# Side-chain swaps in a nanobody against a Pantoea fimbrial protein

The target, a fimbrial protein from Pantoea: MFSKATTLSSLLCGLLLGCLFARDAVAGDPSDRARVTVEGRILDTPCTIDPGSQEQTIRMGATPVGIIARDGAGQPVPFTVRLRDCVLQRFDRRLPDWQGLSITFDGVSDGEDFATKGAAGGVALRISDADGHRAVPGKRLPGMQLVQGDQALAFTLQLVSNHQPLVKGDYHAVIHFGISYF

The starting nanobody, numbered sequentially along its chain: QVQLQESGGGLVQPGGSLRLSCAASGDDPILFVMGWYRQAPGHQRELVAVKYSGGGAIYTESVKGRFTISRDNARKMVYLQMNSLKPEDTAVYYCNAMGIDRRGKNGGVEQYWGQGTQVTVSS

Structure prediction before any mutation:
Amino acid sequence: MFSKATTLSSLLCGLLLGCLFARDAVAGDPSDRARVTVEGRILDTPCTIDPGSQEQTIRMGATPVGIIARDGAGQPVPFTVRLRDCVLQRFDRRLPDWQGLSITFDGVSDGEDFATKGAAGGVALRISDADGHRAVPGKRLPGMQLVQGDQALAFTLQLVSNHQPLVKGDYHAVIHFGISYF
Amino acid sequence: QVQLQESGGGLVQPGGSLRLSCAASGDDPILFVMGWYRQAPGHQRELVAVKYSGGGAIYTESVKGRFTISRDNARKMVYLQMNSLKPEDTAVYYCNAMGIDRRGKNGGVEQYWGQGTQVTVSS
Repeated sequence: MFSKATTLSSLLCGLLLGCLFARDAVAGDPSDRARVTVEGRILDTPCTIDPGSQEQTIRMGATPVGIIARDGAGQPVPFTVRLRDCVLQRFDRRLPDWQGLSITFDGVSDGEDFATKGAAGGVALRISDADGHRAVPGKRLPGMQLVQGDQALAFTLQLVSNHQPLVKGDYHAVIHFGISYF
Repeated sequence: QVQLQESGGGLVQPGGSLRLSCAASGDDPILFVMGWYRQAPGHQRELVAVKYSGGGAIYTESVKGRFTISRDNARKMVYLQMNSLKPEDTAVYYCNAMGIDRRGKNGGVEQYWGQGTQVTVSS
């Protein structure tokens, strides 16, 4: 009887196709996270970046859309990048001591700010250093003095209007940084 | 621990001016941000202006061009010059500062708040 064999084949194909379609669920995209990632070189670096600063998640919390509409921005949220065990003397003793550092934050740009992903619209993320300089994606911030021992670099993260229509929803961004010593 | 003390609030007519001052005292983390927030009755606290120790400033849109924030880092003072005051500016104004913990090991950034000073704009 050909109909029984055909029915079994159709059920098996349907189950396999259903399993394949069920496997396309999105994973690994956290809706309420921000991340800062650290990369460096190991050959001649005066400092170790603290493990807690190498990957950190900044939770911005909920910002009412009316705050962004009224003020153009939410309140600044502080975060740090911590350096440990800094030694100003070079490995090569003929070279002068380390003088300073500069930090670059990089990610997807939205003008001079960082773009967000997710359902929210009309917003971007602004990073400022402790002196108030805006971190433009991929651009080096002004150099700062390197300190012997432990040092914390302080920043603020702010949700800002990008002057596009505001849309409520979740957002996230992945922002990387690099430190150059001189 | 840092203590913040505000001064300069009061009653003023529309179109008038006030200058708020805030002094930081106590054990001294590096205060990399100082500024002003305000809260009117029945409203959430809102940002007014902040000044970074290196000179950068942020203003909320409703005060741009009317308010000027300035700062004396050596004296740990922040000032808010408020011109062309409107009834909508009526609120309690709070000084805020962000500092790096002197010990540098655990928290990183600390925030400090003043007690608030009343600003009233009415005829």

All structures and outcomes here are computed predictions, and none has been checked by experiment.

## 1. What does V33L do?

This swap is predicted to boost binding greatly. In the binder's CDR1, V33 only grazes target T156, whereas L33 rests against target P76. The longer hydrophobic side chain probably reaches a surface that valine cannot. This design becomes the reference, the best so far, on which further swaps are made.

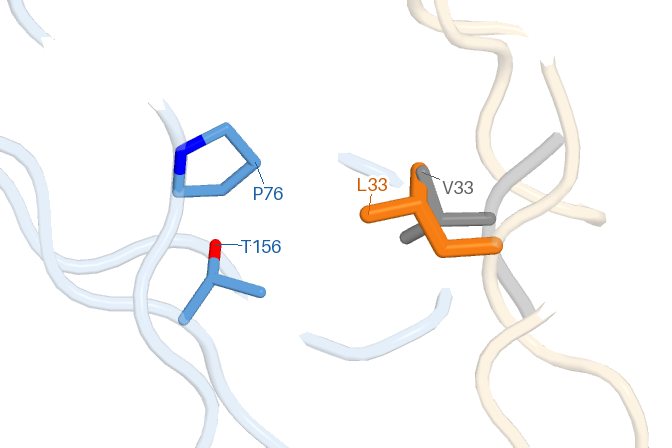
V33L near target P76 and T156, with the old side chain gray, the new one orange and target residues blue. Each close-up shows one of several predicted models, with close polar atoms joined by dashes; the text goes by what most predictions agree on, which may be fewer bonds.

## 2. How do I58G, I100D and G107V fare?

The design badly underperforms in silico and is dropped. In the reference, binder I58 in CDR2 skims target P76 and Q158, while in CDR3, I100 contacts target A154 and the G107 backbone hydrogen-bonds to target T80. The variant has no reliable pose. Placing a charge against alanine may be costly, but no swap can be singled out.

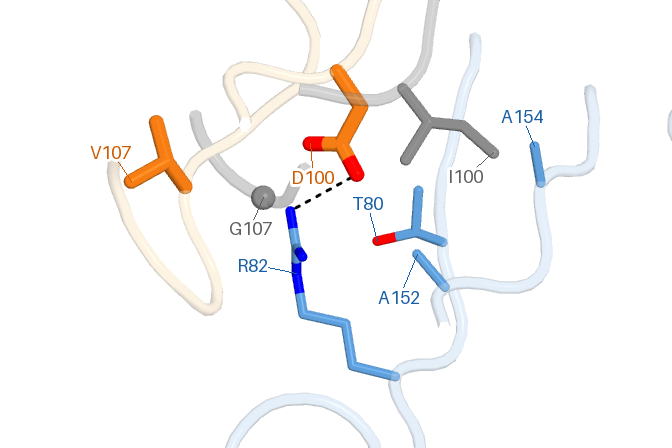
I100D and G107V with target T80, R82, A152 and A154.

## 3. What happens with G56V and V109S?

Predicted binding is improved, and both swaps join the reference. In CDR2, G56 hardly reaches target D131, but V56 lies against target G132, whose lack of a side chain may leave room for valine. In CDR3, S109 keeps valine's contact with target P78. Elsewhere, binder E61 gains contact with target R70, and binder Y52 loses target A130.

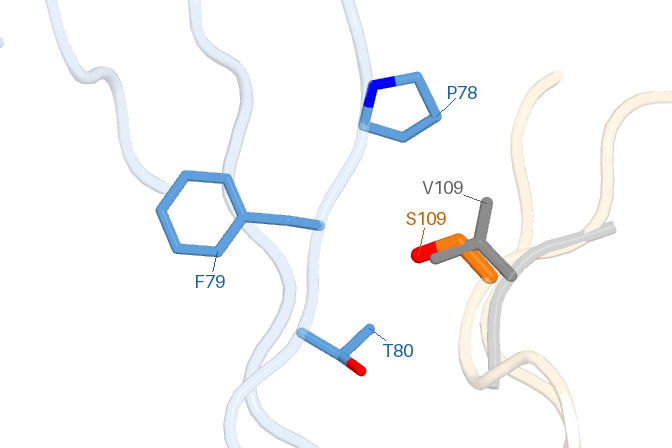
V109S beside target P78, F79 and T80.

## 4. What is the effect of G107A?

The swap is predicted to be tolerated, with binding about unchanged, so the reference stays. Binder G107 brushes target T80 and R82, while A107 makes a backbone hydrogen bond to R82. Binder G108 loses its own bond to that arginine, so the gain and loss may cancel.

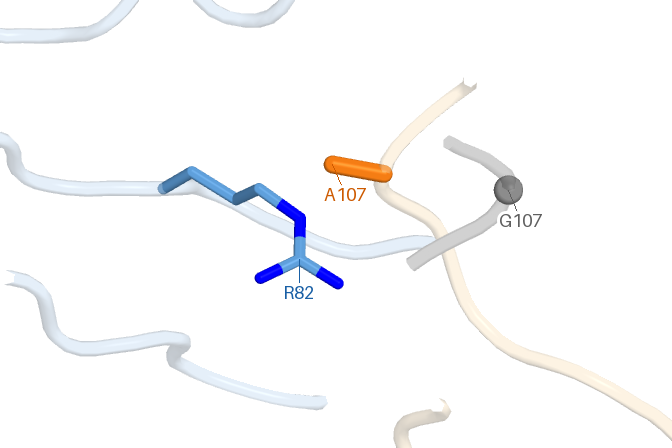
G107A next to target R82.

## 5. What comes of K105R, G107A and G108E?

This CDR3 design outperforms in silico and becomes the reference. Binder K105 scarcely meets target R82, whereas R105 forms salt bridges with target D85 and D150. It also lies against target R84, despite their like charges, and makes a backbone hydrogen bond to it.

Binder A107 takes over the backbone bond to target R82 from position 108, where glutamate now forms a salt bridge with R82. Binder N106 and S109 gain hydrogen bonds to target R84 and T80, respectively. Since G107A alone changes little, the gain plausibly involves matching this patch's mixed charges.

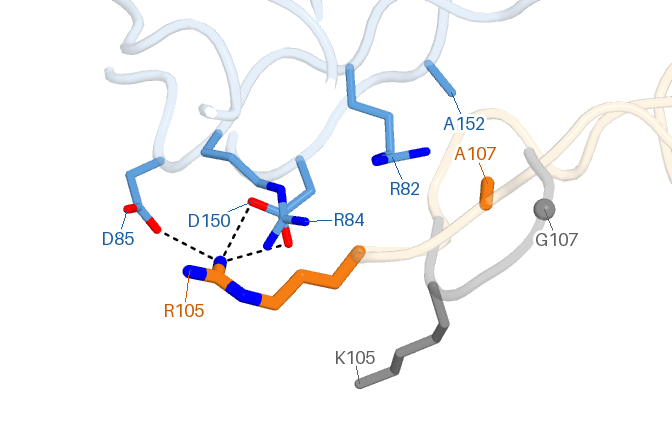
K105R and G107A with target R82, R84, D85 and D150, the old binder overlaid on the new pose.

## 6. What do Y52P, R102K and N106V do?

Together they are predicted to be very damaging and are discarded. Binder Y52 in CDR2 covers target S128, D131, G132 and T156 and hydrogen-bonds to T156, while P52 touches only target P76 and T156. In CDR3, K102 preserves the backbone bond to target A152, and V106 trades a hydrogen bond to target R84 for a backbone bond to R82. The pose shifts, breaking the salt bridge from binder E46 to target R70. Losing the broad aromatic ring is a likely contributor.

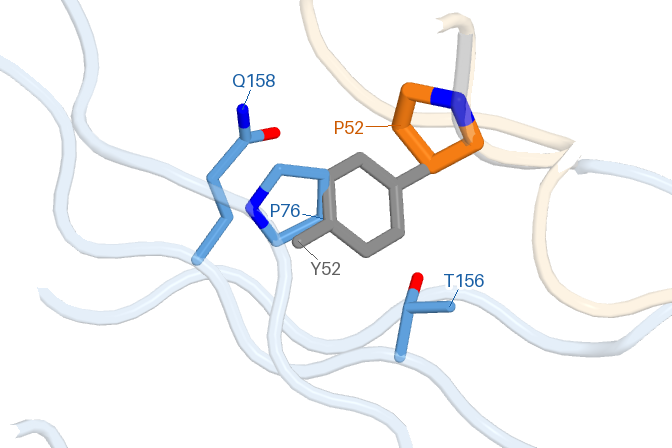
Y52P with target P76, T156 and Q158, the old binder overlaid on the new pose.

## 7. How about Y52T, V56Y and R105Y?

Predicted binding is sharply reduced, so the reference stands. No dependable pose emerges to explain why. The swaps replace the binder's Y52 ring, its compact V56 against target G132, and the R105 charge that pairs with target D85 and D150, so both CDR2 and CDR3 may suffer.

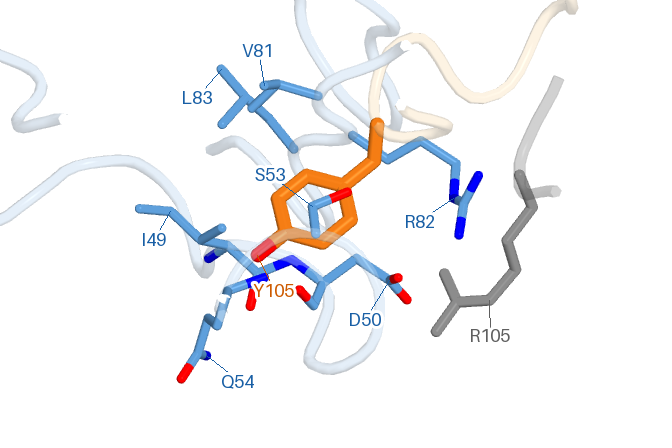
R105Y overlaid on the earlier design's pose, with target residues including I49, D50, V81, R82 and L83.

## 8. What follows from R102D and A107W?

The pair is predicted to diminish binding and is not kept. Binder R102 shares a backbone-to-backbone hydrogen bond with target A152, but D102 has no stable contact. Binder W107 leans on target R82, D150 and A152 in place of alanine's backbone bond to R82. Binder N106 and S109 also lose their hydrogen bonds, suggesting that CDR3 sits less well.

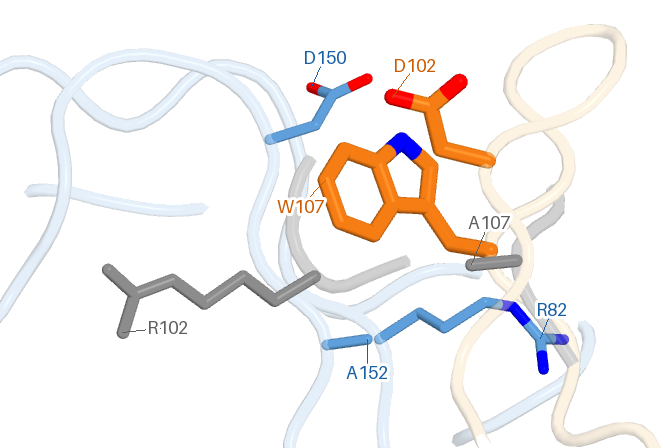
A107W and R102D with target R82, D150 and A152.

## 9. How do Y52K, V56R and N106T perform?

They underperform by a wide margin in silico and are set aside. In the reference, binder Y52 and V56 meet the surface around target G132, and binder N106 hydrogen-bonds to target R84. Flexible, charged side chains may fit the G132 patch poorly, though the variant cannot be placed with confidence.

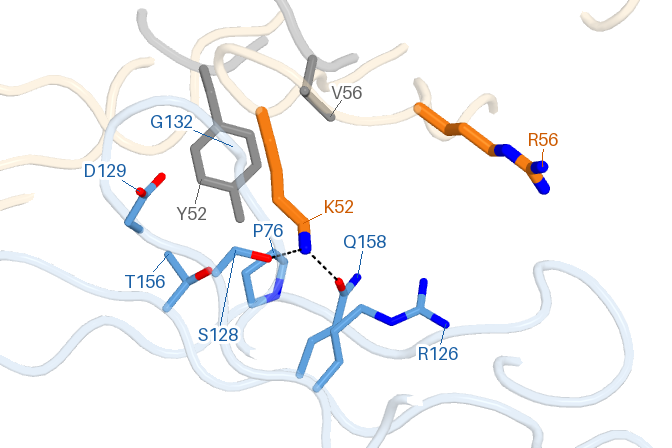
Y52K and V56R with target residues including R126, S128, G132 and T156.

## 10. What happens with I100V, S109A and Q111D?

Predicted binding is reduced, and the reference is retained. Binder I100 sits against target T80, A152 and A154, which the shorter valine only skims. Binder A109 still touches target P78 but lacks serine's hydrogen bonds to target T80, and binder N106 loses its bond to target R84. Binder position 111 hardly reaches the target either way. A looser fit around T80 may explain the decline.

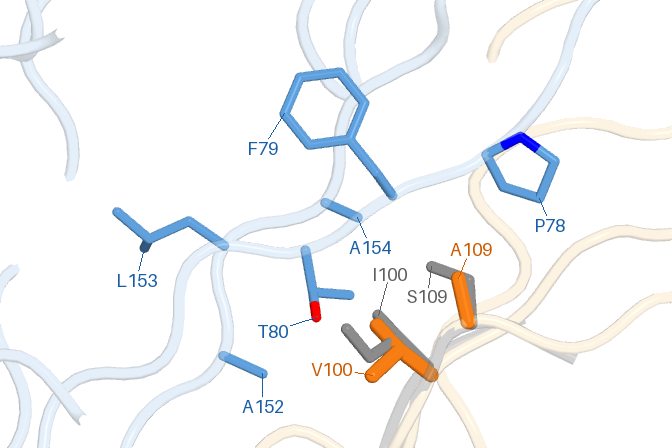
I100V and S109A with target P78, T80, A152 and A154.

## 11. What is the effect of R105L and N106S?

These swaps are predicted to be damaging and are left behind. Binder L105 finds no lasting contact and cannot replace arginine's salt bridges to target D85 and D150. Binder S106 makes a backbone bond to target R82 instead of asparagine's bond to R84, and binder E108 loses its salt bridge. The missing charge pairs are a likely cause.

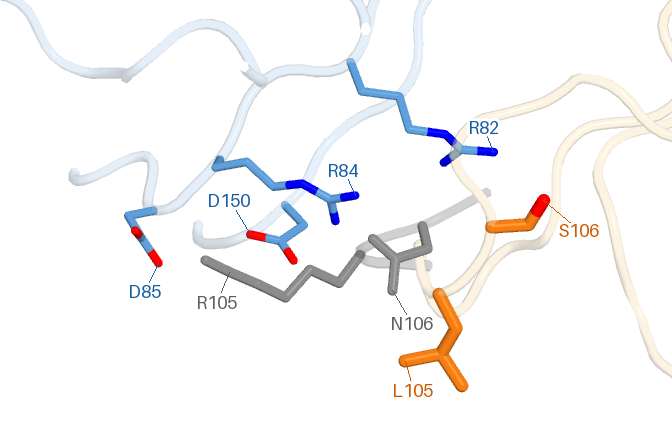
R105L and N106S with target R82, R84, D85 and D150.

## 12. What comes of Y52E, G54A and R102L?

The combination is predicted to diminish binding severely and is dropped. In the reference, binder Y52 contacts target D131, binder G54 grazes target A130 and D131, and binder R102 bonds to the backbone of target A152. Glutamate might be repelled by D131, but there is no trustworthy pose to confirm this.

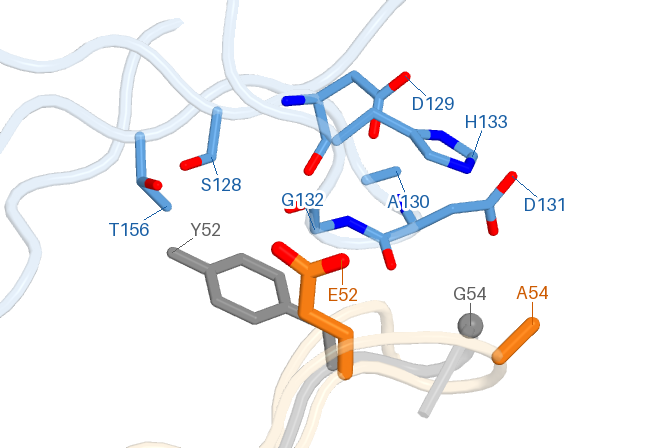
Y52E and G54A overlaid on the earlier design's pose, with target S128 through H133 and T156.

## 13. What does V56G do?

Predicted binding is greatly reduced, so valine stays. Glycine gives up the contact with target G132 and only brushes D131. Farther away, binder E61, N106 and E108 lose interactions with target R70, R84 and R82, respectively. A side chain here may steady CDR2 and, through it, the wider interface.

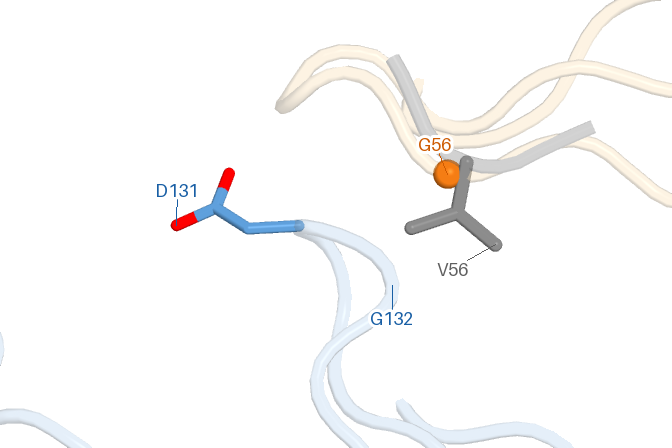
V56G beside target D131 and G132.

## 14. How does M98F fare?

It underperforms in silico, and methionine is kept. In CDR3, M98 spans target P76 and P78, whereas F98 meets only P78. Binder Y52 and A107 gain contacts, but binder R105 loses its salt bridges to target D85 and D150. The rigid ring may seat the loop less well than flexible methionine.

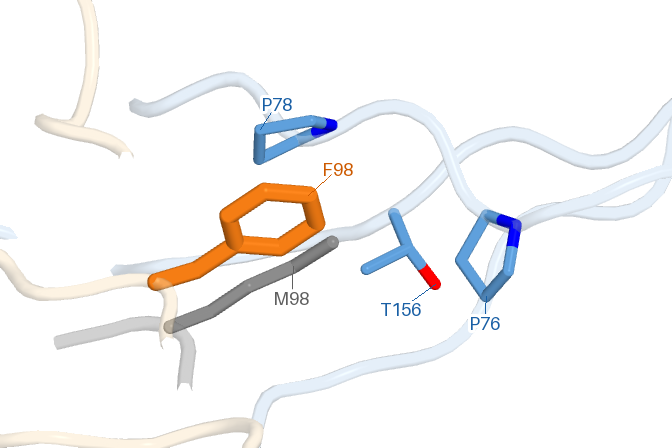
M98F with target P76, P78 and T156.

## 15. What follows from S53D and S109D?

The pair is predicted to be highly damaging and is rejected. In CDR2, S53 hydrogen-bonds to target D131 and the A130 backbone, while D53 instead puts a negative charge near D131, probably causing repulsion. Binder D109 loses serine's hold on target P78 and T80. The binder's salt bridges to target D85 and R82 also disappear.

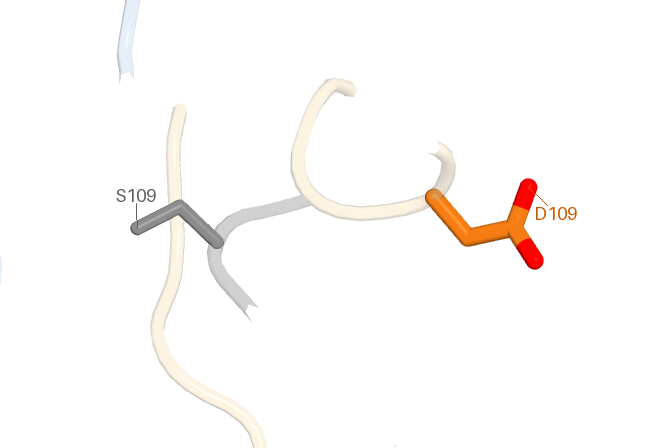
S109D, with the old binder overlaid on the new pose and no target residue near enough to draw.

## 16. How about V56S and S109A?

These swaps are predicted to be tolerated, with no clear gain, so the reference stays. Binder S56 only grazes target D131 and G132, while binder A109 keeps the contact with target P78 and the backbone bond to T80, losing the side-chain bond. Neither valine's snug contact nor the S109 hydroxyl therefore seems essential, and the cost of V56G may reflect glycine's flexibility.

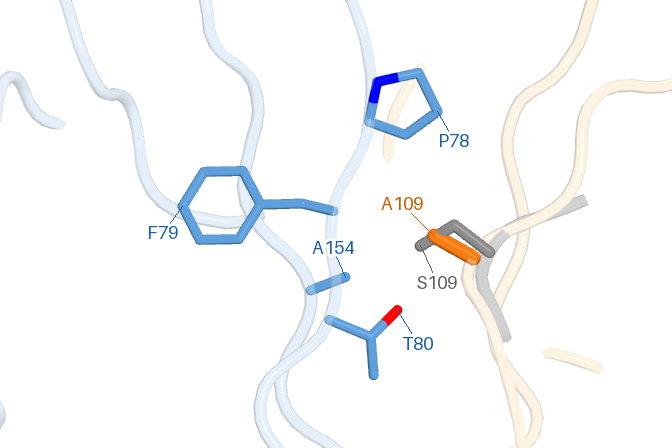
S109A with target P78, F79, T80 and A154.

## What does this target want from a binder?

Design 5 is the best overall and far outperforms the starting nanobody in silico, with a confidently predicted interface. It carries V33L, G56V, K105R, G107A, G108E and V109S.

Its sequence: QVQLQESGGGLVQPGGSLRLSCAASGDDPILFLMGWYRQAPGHQRELVAVKYSGGVAIYTESVKGRFTISRDNARKMVYLQMNSLKPEDTAVYYCNAMGIDRRGRNAESEQYWGQGTQVTVSS

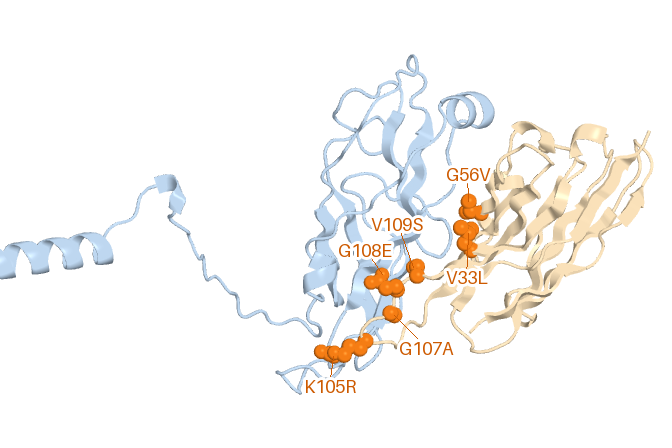
The final complex, with the target pale blue, the binder pale orange and side chains that differ from the start as orange spheres.

The predictions favor hydrophobic side chains with enough reach: binder L33 and M98 at the target's P76 and P78 patch, and binder F32 and I100 around target A154. Of the favorable swaps, only V33L shows a gain when introduced alone.

In CDR2, they favor tyrosine at 52, a small neutral hydrogen-bonding residue at 53, and a compact side chain such as valine or serine at 56. Every design replacing Y52 fares far worse, although each includes other swaps.

In CDR3, they favor complementary charges, with binder R105 facing target D85 and D150 and binder E108 facing target R82. Small residues at binder positions 107 and 109 suit the backbone bonds to target R82 and T80. The framework adds contacts with target R70, D71 and Q75 that no swap tests directly.

The predictions argue against glycine at binder position 56 and phenylalanine at 98. Less certainly, because the swaps come in groups, they also disfavor removing R105, shortening I100, tryptophan at 107, and acidic side chains at 52, 53, 100, 102 or 109.